How does an antibody grip a surface where hydrophobic side chains lie among lysines and glutamates? This site on a CoA-binding domain-containing protein mixes them across helices and loops, and covering a polar group costs energy unless something replaces its water. Every structure and binding effect here is computed, not measured.

Target: MADMETIQNLIDKALDECTIAIVGLSPRIDRPSNEVARYLREVGYRIIPVNPLEKEILGERSYSALEEIAEPIGVVNIFKRPGEVEPVVKSAILIGAKYVWMQEGIVNDGAAEIAVSEGLIAIMDRCIKKEHEARAYRLKSGI

Starting antibody Fv: VH: QITLKESGPTLVKPTQTLTLTCTFSGFRISETSRNASWIRQPPGKALEWLASIQSFDGKKYNPSLKSRLTVTKDTSKNQVVLTMTNMDPVDTATYYCARKALQYFAYWGQGTLVTVSS VL: DIQMTQSPSSLSTSVGDRVTITCRASQDISTFFAWYQQKPGKAPKLLIYDADTLESGVASRFSGSGSGTDFTFTISSLQPEDVATYFCQQNVFGLYTFGQGTKLEIK

Structure prediction before any mutation:
Amino acid sequence: MADMETIQNLIDKALDECTIAIVGLSPRIDRPSNEVARYLREVGYRIIPVNPLEKEILGERSYSALEEIAEPIGVVNIFKRPGEVEPVVKSAILIGAKYVWMQEGIVNDGAAEIAVSEGLIAIMDRCIKKEHEARAYRLKSGI
Amino acid sequence: QITLKESGPTLVKPTQTLTLTCTFSGFRISETSRNASWIRQPPGKALEWLASIQSFDGKKYNPSLKSRLTVTKDTSKNQVVLTMTNMDPVDTATYYCARKALQYFAYWGQGTLVTVSS
Amino acid sequence: DIQMTQSPSSLSTSVGDRVTITCRASQDISTFFAWYQQKPGKAPKLLIYDADTLESGVASRFSGSGSGTDFTFTISSLQPEDVATYFCQQNVFGLYTFGQGTKLEIK
């Protein structure tokens, strides 16, 4: 991990993971979290919903907490208000995730510092769908 | 540059408790040394992860050794402490502290050999 | 508990030869997997993480591949300085298990 010099390199590595847990995934199709989840599934990711208010979202079992998931999680994608992010980051650390990804409009520098100090990569204020689309465009265009 | 140094006794008698300290040093960012792990290696044998401690209350222990292990930290001294109870000659090993990056042990101390014998 | 089984346990070969070491996990660990090199009297050194990604400063003759349960480590052309013991490691769920090691020697 010694040569991660730019945020773009970190984002590209995170997009290479296979399994994404989406914390705060809404079952409503008109919500950004649902749109992002549908996109990620379409392009080949395994998506695991984390929402204690739901039993199932997008045909997948929804978990009440990250700790209940019995498979490896590469990216924890967070759709939570900034003040609610820190507990999610702590859970991501405990389950051995590699990346915590706060979606567009979500910033918590303290939670990001905790993640980094524990050996994770923190991405803030970025939409994982938009980043995947941009990388796919660059690869297709030869840039 | 981050460095890690293990310190503690080199000889321990059977049944005694081993206490090892890992001291971190590096550039001045205050929180980067909180993540620590202990790994041991008996002479000529495989590495065995013992415990990890996080910047908050998170601790993880090797399930087969959990009842004998305690890991704590002293953030004021930039140190992490491993305690292992009821030592036995089979616990003779080089004990390493290490720091994780992306959940892989990217930074290692030089290790300290602990011999358990009567 | 996830077991990591390395093969072979030792290997003796010539400078310039291709070296292949394998590691099998007792269950699917995706790419939560690494290779370490350990020279006598030294701490282990991380060579490859996430199954196939070289750590910075690691020579390009080293490579890794695999996902799930079967992982392979390759040295494309053995050099004298590559004499070491090589270990695989899994890190699923924040728990760590190492393979028993492969001792690599030059004939």

Numbering is sequential along each chain, not by an antibody scheme. Binder residues are marked heavy or light.

## Step 1: heavy Arg34Ala

Q: Heavy Arg34, in CDR-H1, has no lasting contact with the target. In which direction does Arg34Ala push binding?

A: Upward, by prediction, and this becomes the working design. The alanine only grazes target Glu118, while heavy Gln103 gains a hydrogen bond to the target Ala97 backbone. Removing bulk may let the loops settle closer.

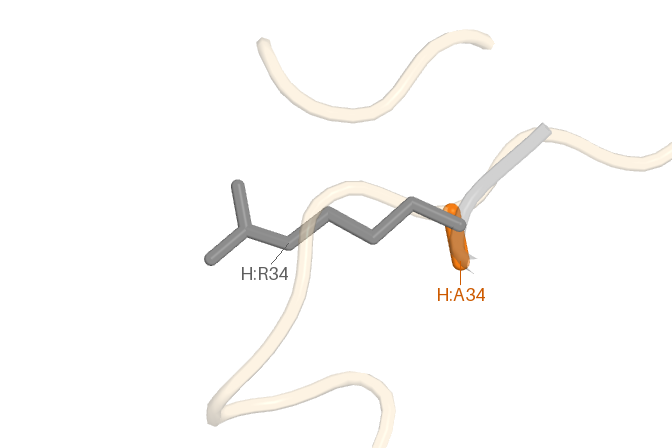
Heavy Arg34Ala, with the old side chain gray and the new orange; target residues, blue in close-ups, are too distant to appear here. The close-ups each come from a single predicted structure, whose polar contacts are dashed; the text goes by what most predictions agree on, which may be fewer bonds.

## Step 2: light Thr31Asn and Val92Pro

Q: Light Thr31 (CDR-L1) hydrogen-bonds to target Lys98 through side chain and backbone, and light Val92 (CDR-L3) rests on target Pro72. Is Thr31Asn with Val92Pro an improvement or a regression?

A: Neither; predicted binding is on par, and the working design stands. The asparagine keeps only the side-chain bond, and the proline still covers target Pro72.

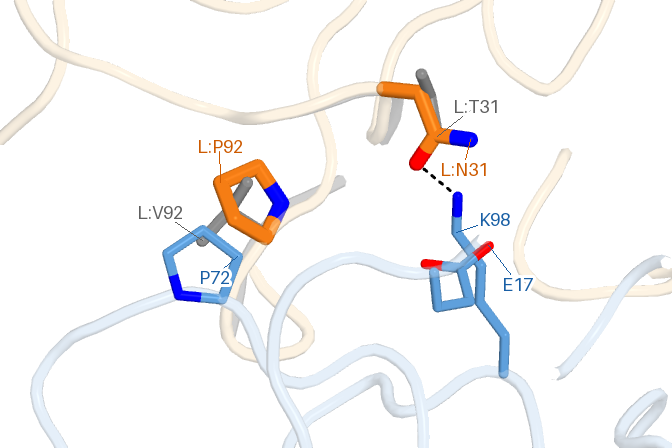
Light Thr31Asn and Val92Pro with target Glu17, Pro72 and Lys98.

## Step 3: heavy Ser33Ile

Q: Heavy Ser33, in CDR-H1, brushes target Ser117 and Glu118. Is Ser33Ile predicted to be the better binder?

A: No, comparable, and it is not kept. Isoleucine packs against target Ile114 and Ser117, but heavy Gln103 loses its bond to target Ala97, perhaps cancelling the gain.

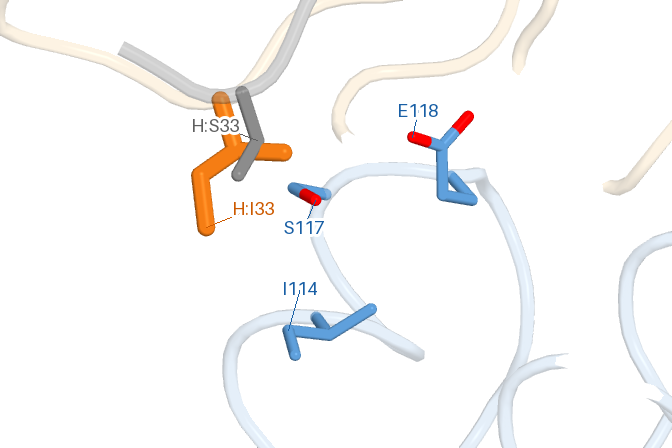
Heavy Ser33Ile with target Ile114, Ser117 and Glu118.

## Step 4: heavy Gly58Met and light Thr31Asn

Q: Heavy Gly58, in CDR-H2, scarcely reaches target Leu94, and light Thr31 bonds to target Lys98. Do heavy Gly58Met and light Thr31Asn together favour or disfavour binding?

A: They strongly favour predicted binding, and both join the working design. Methionine lies against target Lys90, Ile93 and Leu94, while asparagine bonds to target Glu17 as well as Lys98. Burying that hydrophobic helix face is a plausible reason, but neither substitution is tested alone.

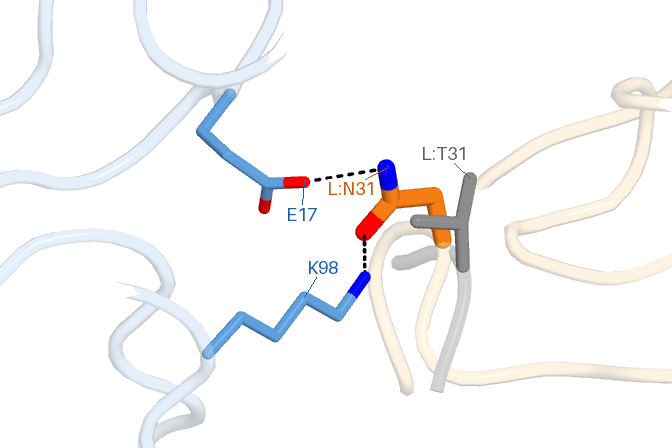
Light Thr31Asn with target Glu17 and Lys98.

## Step 5: heavy Gln54Asn and light Phe93Asn

Q: Heavy Gln54 (CDR-H2) touches target Ile93 and bonds to its backbone; light Phe93 (CDR-L3) covers target Ala70 and Glu71. How does changing both to asparagine alter recognition?

A: Predicted recognition worsens greatly, and the pair is dropped. Heavy Asn54 bonds to target Ser117 and Glu118 instead, and light Asn93 to the backbone of target Ala70 and Ile95. These bonds apparently fail to repay the lost contacts, though either substitution could be responsible.

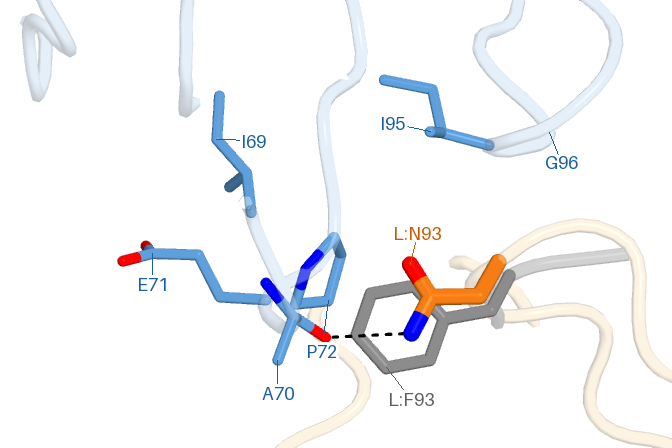
Light Phe93Asn with target Ala70, Glu71, Pro72 and Ile95.

## Step 6: heavy Lys60Ser

Q: Heavy Lys60, in CDR-H2, leans on target Leu94 and bonds to its backbone. Which way does Lys60Ser push binding?

A: Downward, as computed, so lysine stays. Serine makes no stable target contact, probably because it is too short to span the gap.

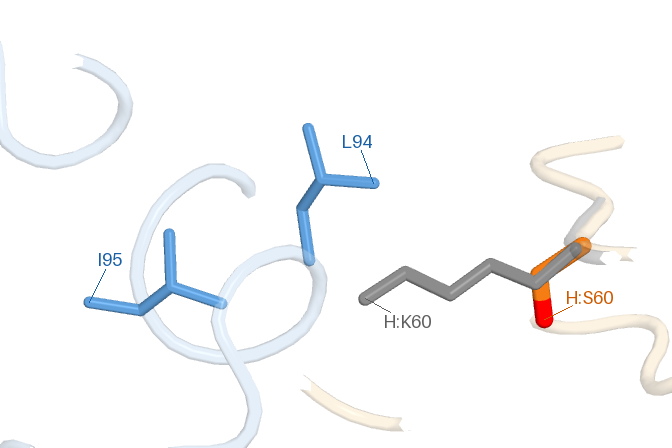
Heavy Lys60Ser with target Leu94 and Ile95.

## Step 7: heavy Gln103Glu

Q: Heavy Gln103, in CDR-H3, bonds to the target backbone at Ala97 through its side chain and at Gly119 through its main chain. Is Gln103Glu an improvement or a regression?

A: A large predicted regression, and it is rejected. The complex cannot be modelled reliably, so new contacts are unknown. Glutamate has glutamine's shape but adds charge and lacks the amide's hydrogen-bond donor, which probably suits this backbone poorly.

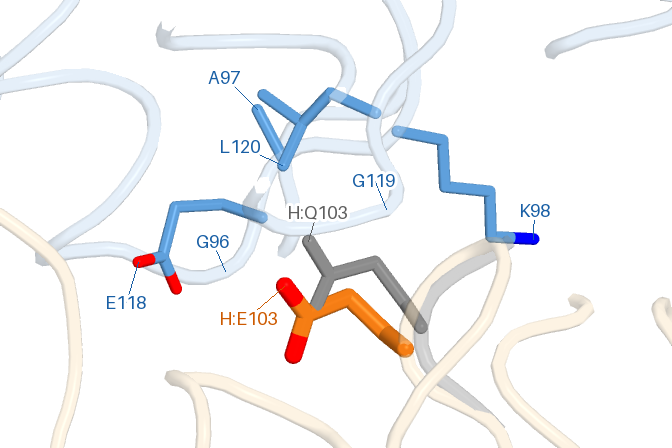
Heavy Gln103Glu with target Ala97, Lys98, Glu118 and Gly119.

## Step 8: heavy Phe56Asn and light Phe32Tyr

Q: Heavy Phe56 (CDR-H2) sits against target Glu86, Lys90 and Ile114, and light Phe32 (CDR-L1) against target Pro72, Ile73 and Lys98. Do heavy Phe56Asn and light Phe32Tyr make a better binder?

A: No, it is predicted far worse, and both phenylalanines stay. No trustworthy binding geometry emerges. Losing one ring or adding a hydroxyl to the other could each disturb packing.

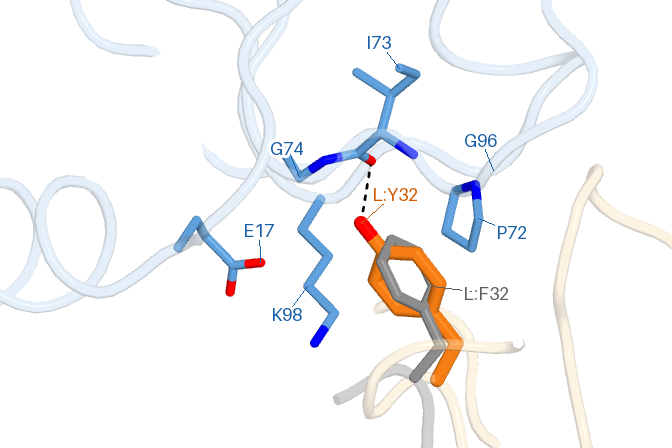
Light Phe32Tyr with target Pro72, Ile73 and Lys98.

## Step 9: heavy Gln103Arg

Q: Heavy Gln103 holds the backbone of target Ala97 and Gly119. Does Gln103Arg favour or disfavour binding?

A: It strongly disfavours predicted binding, so glutamine remains. Arginine keeps the main-chain bond, loses the one to target Ala97, and brings positive charge beside target Lys98. Since both charges fail, the site seems to need a neutral amide.

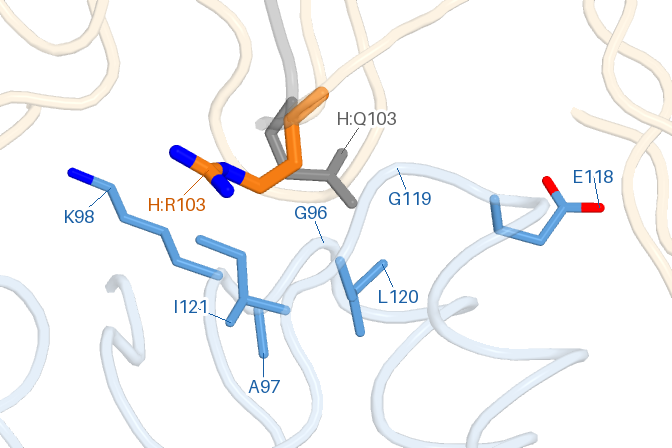
Heavy Gln103Arg with target Ala97, Lys98 and Gly119.

## Step 10: heavy Lys100Leu

Q: Heavy Lys100, in CDR-H3, skims target Glu118 and Gly119. How does Lys100Leu alter recognition?

A: Predicted recognition is essentially unchanged, and the working design stands. Leucine touches the same residues just as lightly, suggesting that the charge contributes little.

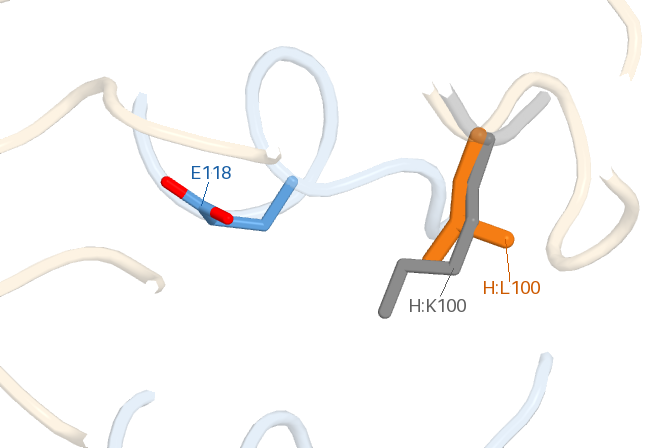
Heavy Lys100Leu with target Glu118.

## Step 11: heavy Ala34Arg

Q: The backbone of heavy Ala34 now bonds to target Glu118. In which direction does the reversal Ala34Arg push binding?

A: Steeply downward in the prediction, so alanine stays. Arginine merely grazes target Ser117 and Glu118. The backbone bond disappears, as do bonds from heavy Ser33 and Gln54, so its bulk seems to displace neighbours.

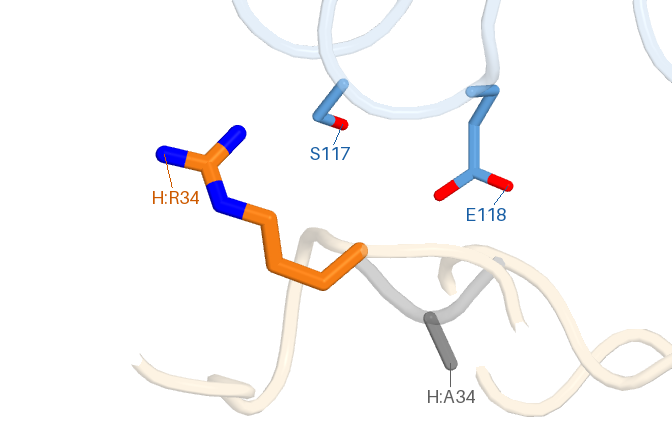
Heavy Ala34Arg with target Ser117 and Glu118.

## Step 12: heavy Ser55Ala

Q: Heavy Ser55, in CDR-H2, meets target Glu118 through packing and a bond from its own backbone. Is Ser55Ala an improvement or a regression?

A: A predicted improvement, carried into the working design. Alanine makes the same contacts, so they do not explain the gain. Perhaps it avoids the cost of burying a hydroxyl.

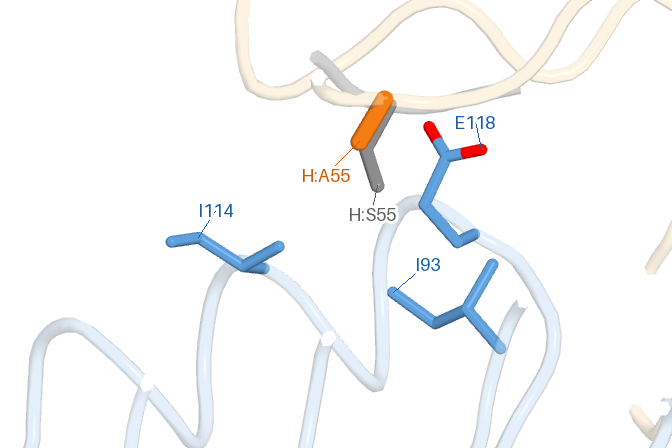
Heavy Ser55Ala with target Ile93, Ile114 and Glu118.

## Step 13: heavy Ala34Gly

Q: Heavy Ala34 bonds to target Glu118 through its backbone. Is Ala34Gly predicted to be the better binder?

A: No, worse, and it is set aside. Glycine keeps that bond, but heavy Ser33 and Gln54 lose theirs as nearby contacts shift. Without the methyl group, the loop may be too flexible.

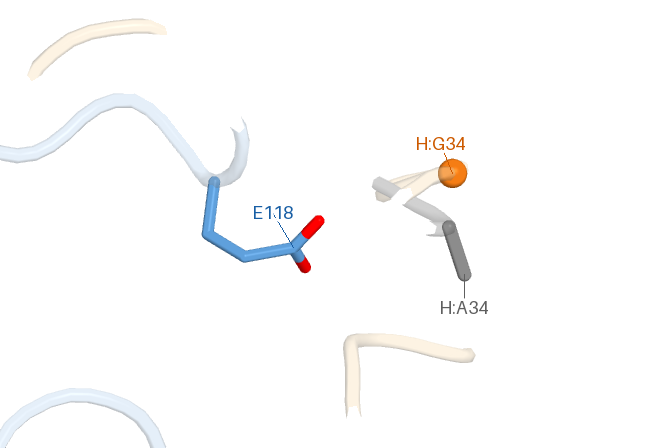
Heavy Ala34Gly with target Glu118.

## Step 14: light Val92Ala

Q: Light Val92 rests on target Pro72. Does Val92Ala favour or disfavour binding?

A: Neither, by prediction, and valine stays. Alanine still reaches target Pro72, as proline does, so a modest nonpolar contact appears sufficient.

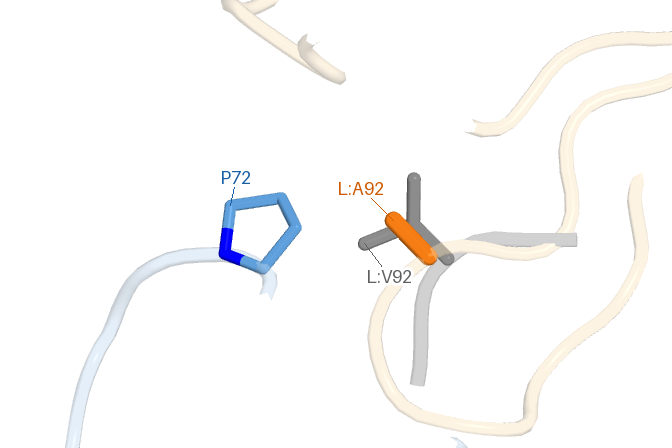
Light Val92Ala with target Pro72.

## Step 15: heavy Thr32Asp

Q: Heavy Thr32, in CDR-H1, lies against target Ile114. How does Thr32Asp alter recognition?

A: Modelled recognition stays about level, and the substitution is not adopted. Aspartate keeps the contact, possibly with its charge facing water.

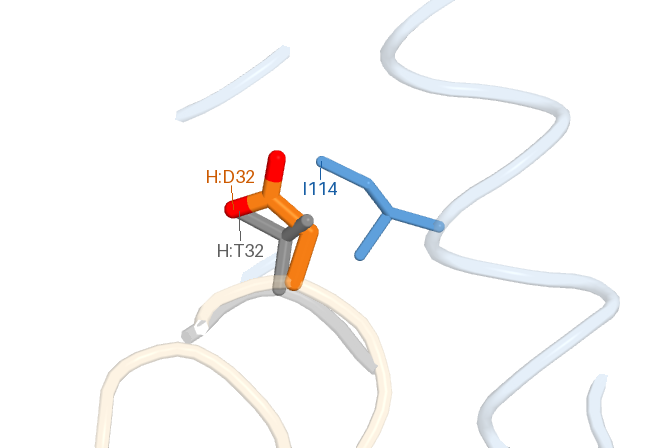
Heavy Thr32Asp with target Ile114.

## Step 16: heavy Phe27Thr and Ala34Asn

Q: In CDR-H1, heavy Phe27 just reaches target Ser117, and heavy Ala34 bonds to target Glu118. Which way do Phe27Thr and Ala34Asn push binding?

A: Downward, as modelled, and neither is kept. Threonine has no persistent target contact, and asparagine loses the backbone bond. Crowding at heavy position 34 would fit, but the missing ring may also matter.

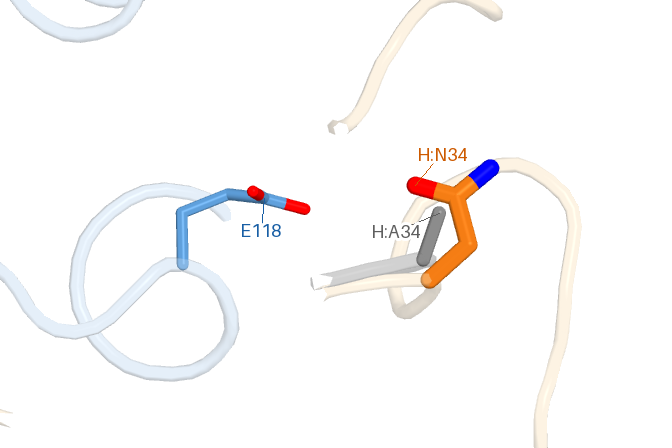
Heavy Ala34Asn with target Glu118.

## Step 17: heavy Gln54Asn

Q: Heavy Gln54 touches target Ile93 and bonds to its backbone. Is Gln54Asn alone an improvement or a regression?

A: A predicted regression, so glutamine stays. Asparagine instead touches target Ser117 and bonds to target Glu118, while several CDR-H1 contacts are lost. One methylene shorter, it probably cannot reach the original partner.

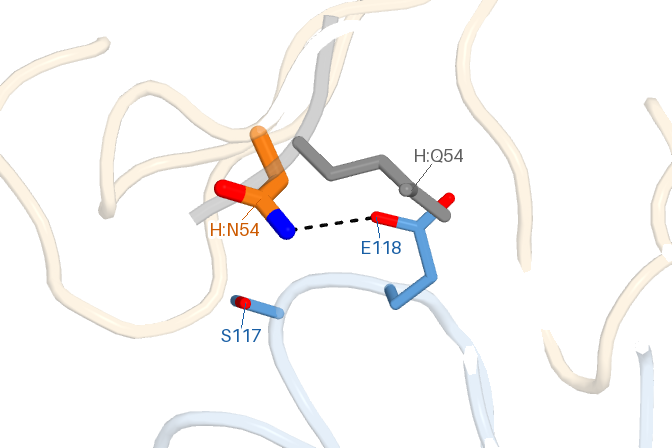
Heavy Gln54Asn with target Ser117 and Glu118, the old binder superimposed on the new pose.

## The resulting design

The best design is that of step 12, carrying heavy Arg34Ala, Ser55Ala and Gly58Met with light Thr31Asn. It is predicted to bind far better than the start, and its interface is modelled with confidence.

Final Fv: VH: QITLKESGPTLVKPTQTLTLTCTFSGFRISETSANASWIRQPPGKALEWLASIQAFDMKKYNPSLKSRLTVTKDTSKNQVVLTMTNMDPVDTATYYCARKALQYFAYWGQGTLVTVSS VL: DIQMTQSPSSLSTSVGDRVTITCRASQDISNFFAWYQQKPGKAPKLLIYDADTLESGVASRFSGSGSGTDFTFTISSLQPEDVATYFCQQNVFGLYTFGQGTKLEIK

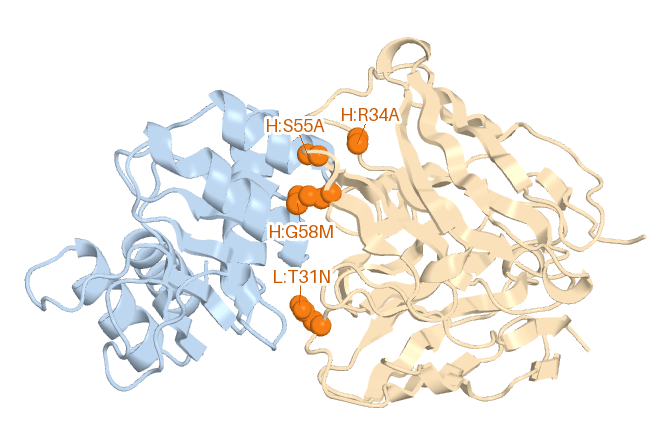
The whole final complex, target pale blue and binder pale orange, with side chains that differ from the start as orange spheres.

What does this target want? The predictions favour polar side chains long enough to reach its backbone: heavy Gln54 to target Ile93, heavy Lys60 to target Leu94, and heavy Gln103 to target Ala97. Beside target Glu118, they favour alanine at heavy positions 34 and 55.

The favoured design also covers the target helices with hydrophobic heavy Phe56 and Met58, and surrounds target Lys98 with light Asn31, aromatic light Phe32 and a salt bridge from light Asp50. None of these contributions is isolated.

Heavy positions 32, 33 and 100 and light position 92 tolerate the substitutions tried. The predictions argue against charge at heavy 103, shorter side chains at heavy 54 or 60, and either bulk or glycine at heavy 34.